User: The target is histidinol-phosphatase from Christensenella: MFDYHIHSNVSHDAYDSPVRVAMAAKEKGFAEICFTEHQEIDYPYPEEGMVTLDDALYDRELRKARERVPGIGIKKGVEVSLMPGSLQKIAGYIGSREFDFVIASQHTIKEKDPYFGDSFEGKTLRQAQREYLEEMLFDLEHYEDFDVAGHIGYLDKYLPNIDSLKEKTPFEYRDFPDLLDAILKSVILRGKGIEVNTSNYSVYEWPTPIKSVLKRFYELGGEVVTVGSDAHVADKVGWRFADAAEYMKECGARYVCRFSGRVPEFVPLEKF

The starting nanobody, numbered sequentially, is: EVQLVESGGGLVQAGGSLRLSCVASGINLKRHINAWYRQPPGNERDWVATIELKITNDADSVKGRFTVSRDNAKNTLYLQMNSLEPEDTATYYCWDFRRRIWGQGTLVTVSS

All structures and binding effects here are computed, not measured. What happens with the nanobody swaps K54P and R100Y?

Advisor: K54 in CDR2 forms a salt bridge with target D163 and a backbone hydrogen bond to N161, while R100 in CDR3 hydrogen-bonds to the target backbone at S11 and H12. The mutant is predicted to impair binding. P54 rests against target P160 and Y100 against H12, but this packing probably cannot replace the polar bonds. The start remains the working design.

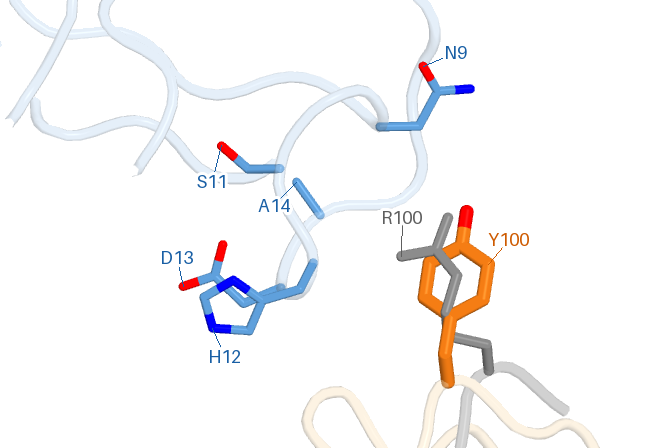
R100Y beside target S11 and H12, with the old side chain gray, the new one orange and target residues blue. Dashes in these pictures mark polar contacts in a single prediction; the text counts only contacts that most of the models share.

User: What about E52V with N57R?

Advisor: In CDR2, E52 lies against target Y115, and N57 grazes S202, K236 and W239. Predicted affinity is far lower. The mutant has no reliable placement, so contacts cannot explain the loss.

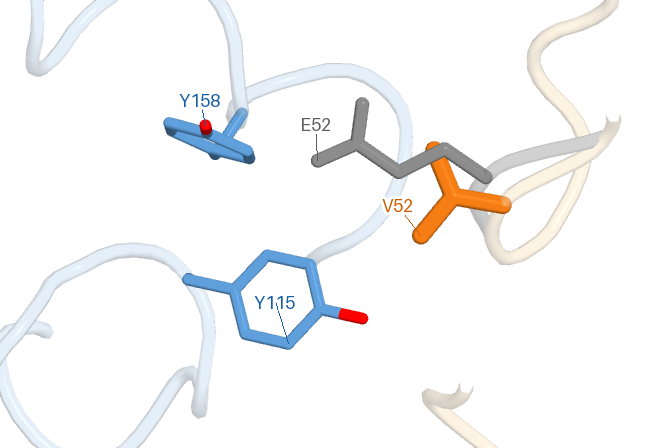
E52V overlaid on the working design's pose, near target Y115 and Y158.

User: And R31K with E52Y?

Advisor: R31 in CDR1 hydrogen-bonds with target Y115 and F116, and E52 leans on Y115. The calculation strongly disfavors this pair. Again the binding position is uncertain, and neither swap can be singled out.

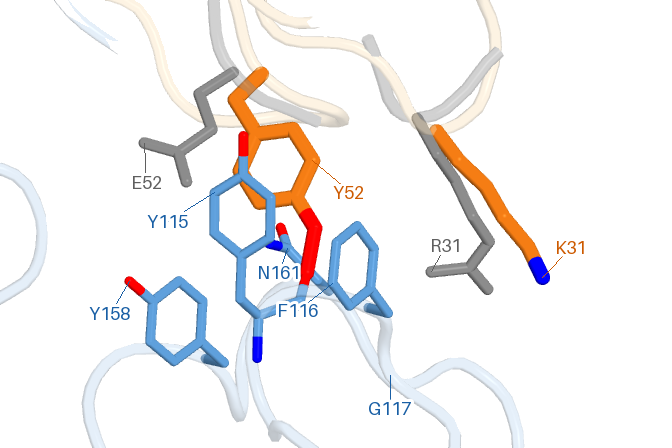
R31K and E52Y near target Y115, F116 and N161.

User: How do R98K and R100K fare?

Advisor: R98 in CDR3 pairs with target E48, and R100 bonds to the S11 and H12 backbone. Predicted affinity is essentially unchanged. K98 keeps the salt bridge and K100 only rests on H12, suggesting that the bonds from R100 are dispensable. The working design stays.

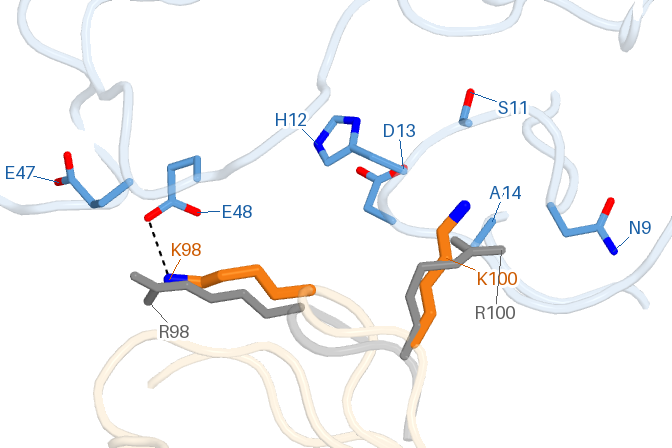
R98K and R100K with target H12, E47 and E48.

User: What does H32R do?

Advisor: H32 in CDR1 only brushes target Y115. This swap is predicted to improve binding and joins the working design. R32 packs against Y115 and reaches E48, where its length and positive charge probably pay off in a salt bridge. Nanobody K30 and E52 also gain salt bridges, to target D163 and K157 respectively.

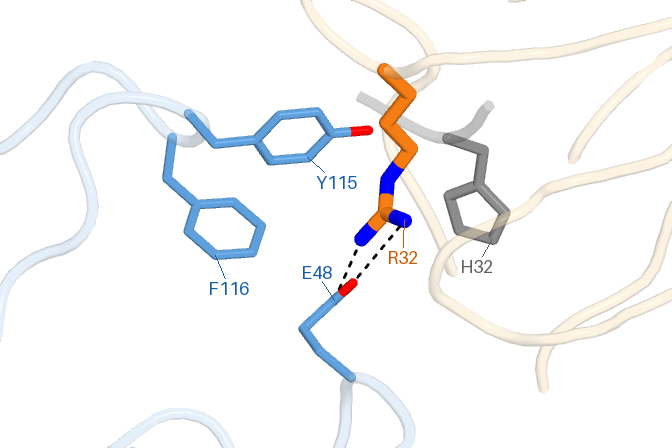
H32R with target E48, Y115 and F116.

User: What about I33R with R100S?

Advisor: I33 in CDR1 touches target Y115 and bonds to it through the backbone, while R100 bonds to the target backbone at N9, S11, H12 and A14. Predicted affinity is much higher, and both swaps are carried forward. R33 keeps the backbone bond and adds a hydrogen bond and packing with target H232. S100 retains the H12 backbone bond. The added reach at 33 or the smaller residue at 100 could be responsible.

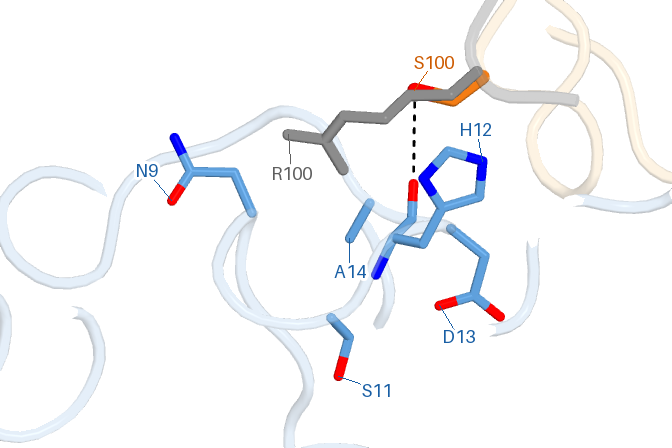
R100S beside the target loop from N9 to A14.

User: And S100T?

Advisor: S100 sits against target H12 and bonds to its backbone. Threonine is disfavored by the calculation. It keeps those contacts and adds a hydrogen bond to H12, while nanobody R31 leaves target G117. The contacts offer no clear explanation, and serine stays.

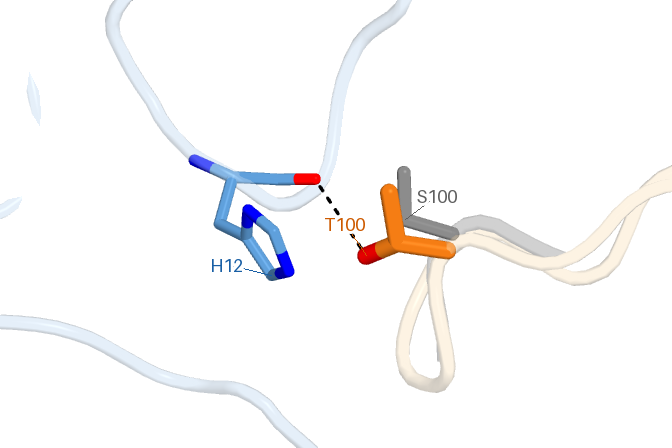
S100T beside target H12.

User: How about T50S with R99Q?

Advisor: T50 in CDR2 skims target V233. R99 in CDR3 bonds to the target's E47 backbone and forms a salt bridge with E48. Together the swaps are predicted to impair binding. S50 has no lasting contact, and Q99 keeps the backbone bond but offers E48 only a neutral hydrogen bond. The missing charge is a plausible cause.

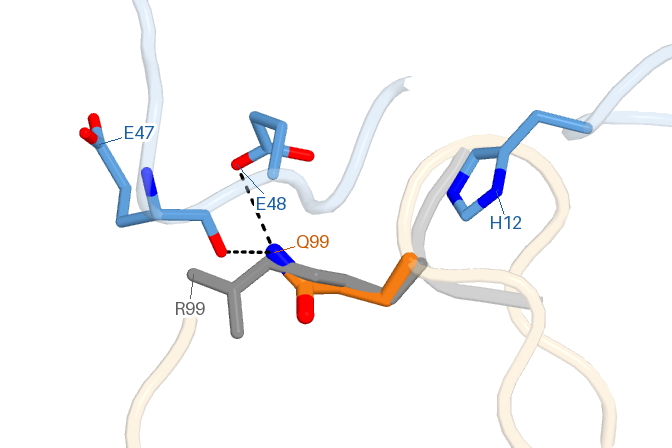
R99Q with target H12, E47 and E48.

User: What does F97I change?

Advisor: F97 in CDR3 now lies against target H232 and V233. Predicted affinity is lower with isoleucine. I97 touches target D13 instead, and CDR1 loses packing along target Y115 to G117. A flat ring seems to fit the H232 and V233 surface better than a branched chain.

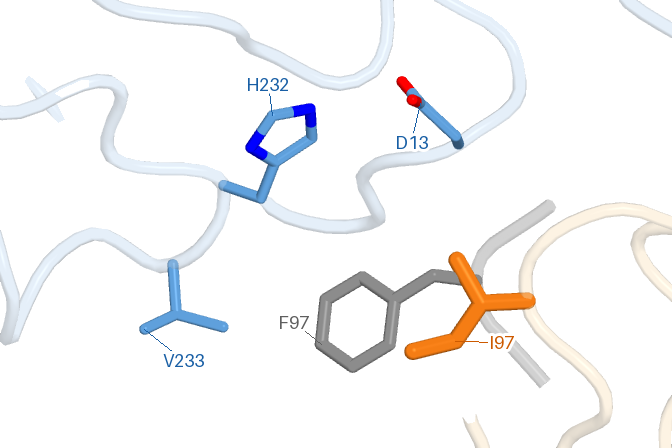
F97I with target D13, H232 and V233.

User: And F97W with R98F?

Advisor: F97 covers target H232 and V233, while R98 now hydrogen-bonds to Y43, pairs with D113 and lies on Y115. The mutant is strongly disfavored by the calculation. W97 keeps the same partners, but nanobody R33 loses target H232. F98 packs widely, including against target Y43, M50 and F116, yet forms neither polar bond. Burying a ring near acidic residues may be costly, though the larger W97 could contribute.

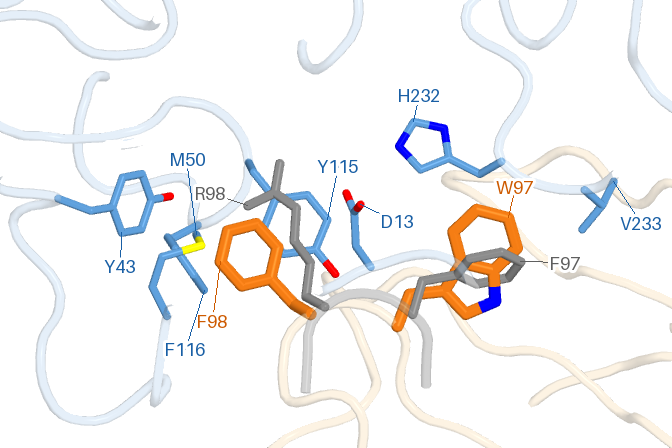
F97W and R98F with target Y43, Y115, H232 and V233.

User: What about R31Q?

Advisor: R31 rests on target F116 and G117. The swap makes no real difference to predicted binding. Q31 bonds to the target's G117 backbone and touches N161, so charge appears unnecessary here. The working design keeps R31.

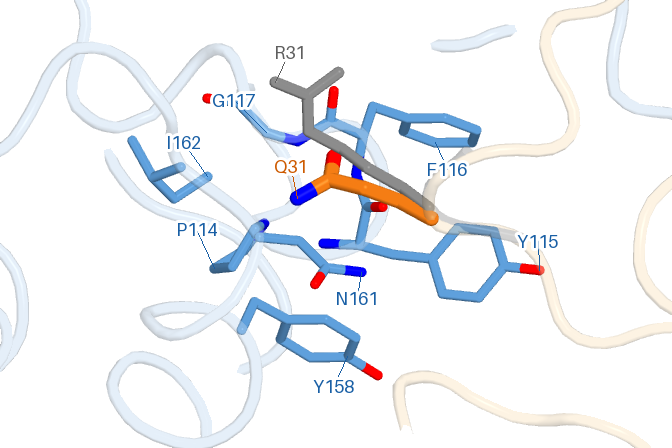
R31Q with target F116, G117 and N161.

User: How do R31I and R99G fare?

Advisor: R31 contacts target F116 and G117, and R99 holds E47 and E48. Predicted affinity is lower. I31 still packs, against target F116 and N161, whereas G99 hardly reaches E48. Losing the salt bridge and hydrogen bond at 99 is the likelier cause, though it is not isolated.

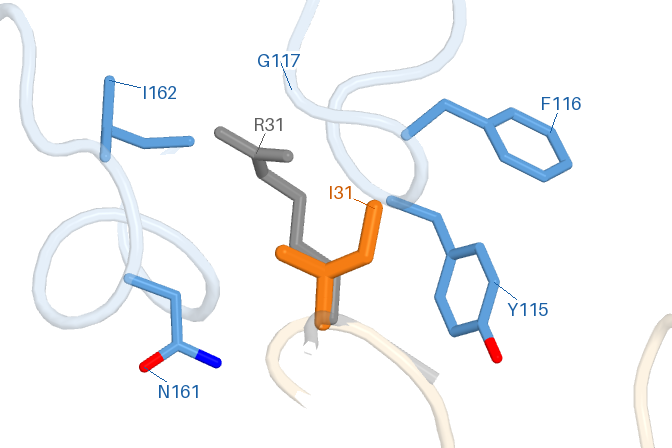
R31I with target F116, G117 and N161.

User: What about R33L with R99K?

Advisor: R33 engages target H232 and Y115, while R99 engages E47 and E48. The calculation disfavors this mutant. K99 preserves the salt bridge and backbone bond, but L33 keeps only its backbone bond to Y115, and nanobody N57 loses target K236. That points tentatively to position 33.

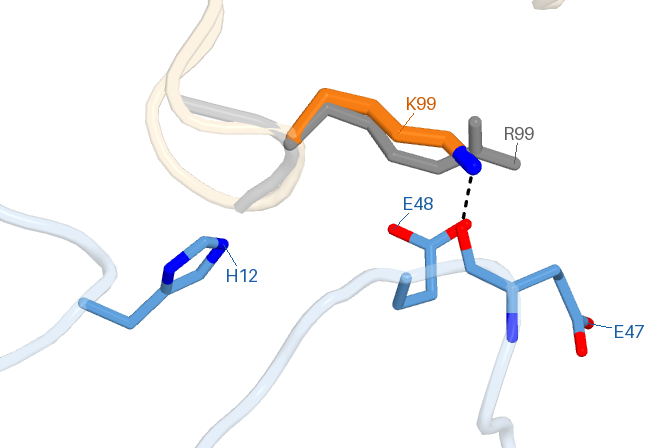
R99K with target H12, E47 and E48.

User: And E52L with I55L?

Advisor: In CDR2, E52 pairs with target K157, and I55 nestles against S202 and W239. These swaps are predicted to impair binding. L52 cannot form the salt bridge, and L55 keeps S202 but misses W239. Both charge and side-chain shape may matter here.

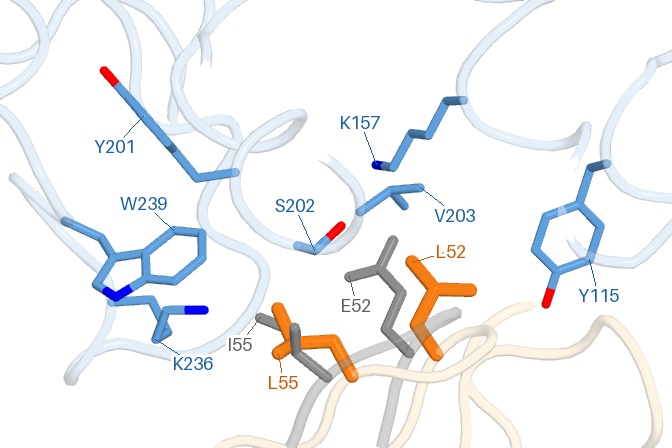
E52L and I55L with target K157, S202 and W239.

User: What do T50D and N57T do?

Advisor: T50 has only a glancing contact with target V233, and N57 hydrogen-bonds to K236. The pair is favored by the calculation and enters the working design. D50 forms a salt bridge with K236, T57 preserves the hydrogen bond, and nanobody W47 packs against the same lysine. Surrounding K236 this way probably outweighs a cost at nanobody R33, which leaves target H232 and sits near the like charge of K236.

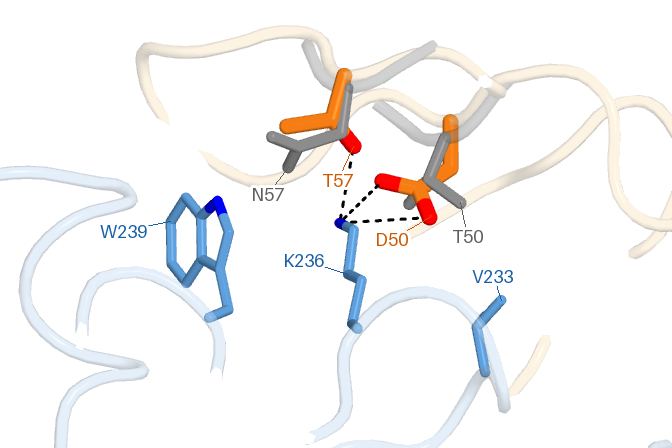
T50D and N57T with target V233, K236 and W239.

User: How about R31F with W95L?

Advisor: R31 now bonds to the target's N161 backbone, and W95 in CDR3 lightly touches A14 and Y15. Predicted affinity is lower. F31 stays against N161 without the hydrogen bond, and L95 packs on target Y15. Nanobody R45, I55 and R98 each lose a contact, so the cost may be spread across the interface.

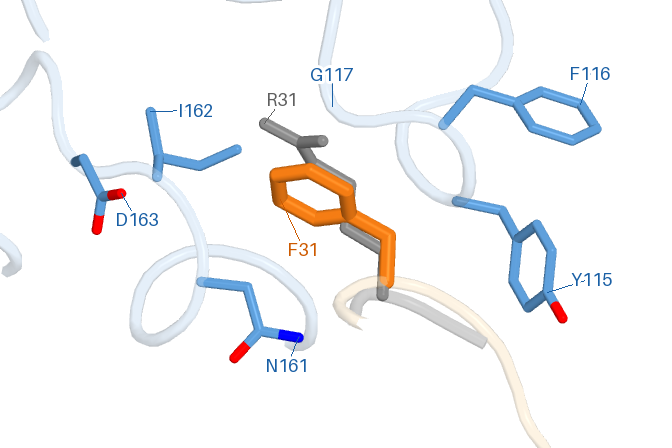
R31F with target F116, N161 and D163.

User: And R32Y with R99I?

Advisor: Both arginines form salt bridges with target E48; R32 also touches Y115, and R99 bonds to the E47 backbone. The mutant is predicted to impair binding severely. Y32 lies against target Y115 and F116, while I99 scarcely meets E48. Leaving that glutamate without its positive partners is the likely reason.

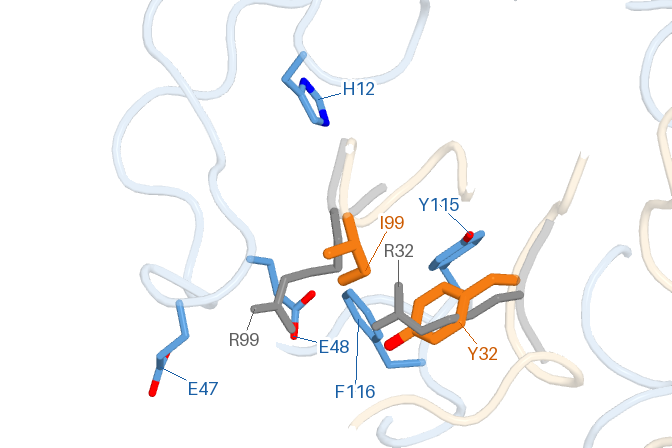
R32Y and R99I with target E47, E48, Y115 and F116.

User: Which design is best overall, and what does this target want?

Advisor: The best carries H32R, I33R, T50D, N57T and R100S, and its predicted affinity is far higher than the start's: EVQLVESGGGLVQAGGSLRLSCVASGINLKRRRNAWYRQPPGNERDWVADIELKITTDADSVKGRFTVSRDNAKNTLYLQMNSLEPEDTATYYCWDFRRSIWGQGTLVTVSS

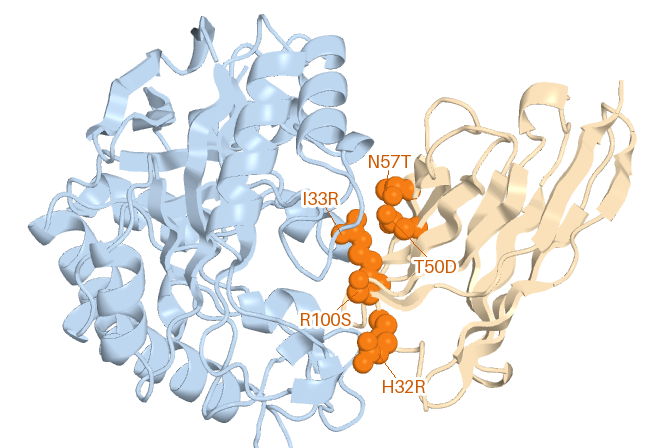
The final complex, with the target pale blue, the nanobody pale orange and side chains that differ from the start as orange spheres.

The predictions favor matched charges: positive nanobody residues at 32 and 99 for target E48 and at 98 for D113, and acidic ones at 50 and 52 for target K236 and K157. They also favor phenylalanine at 97 against target H232 and V233, isoleucine at 55 against W239, serine over threonine at 100, and a hydrogen-bonding side chain at 57. Arginine is preferred at 33, although it ends up near a like charge, and 31 tolerates glutamine. Framework residues held constant throughout also contribute, with E44 and D46 pairing with target R20, and Y37 and W102 resting on Y15.

Several of these preferences rest on paired swaps, which makes individual credit uncertain. The clearest thing to avoid is trading a salt bridge for hydrophobic bulk, since every mutant that does so has lower predicted affinity.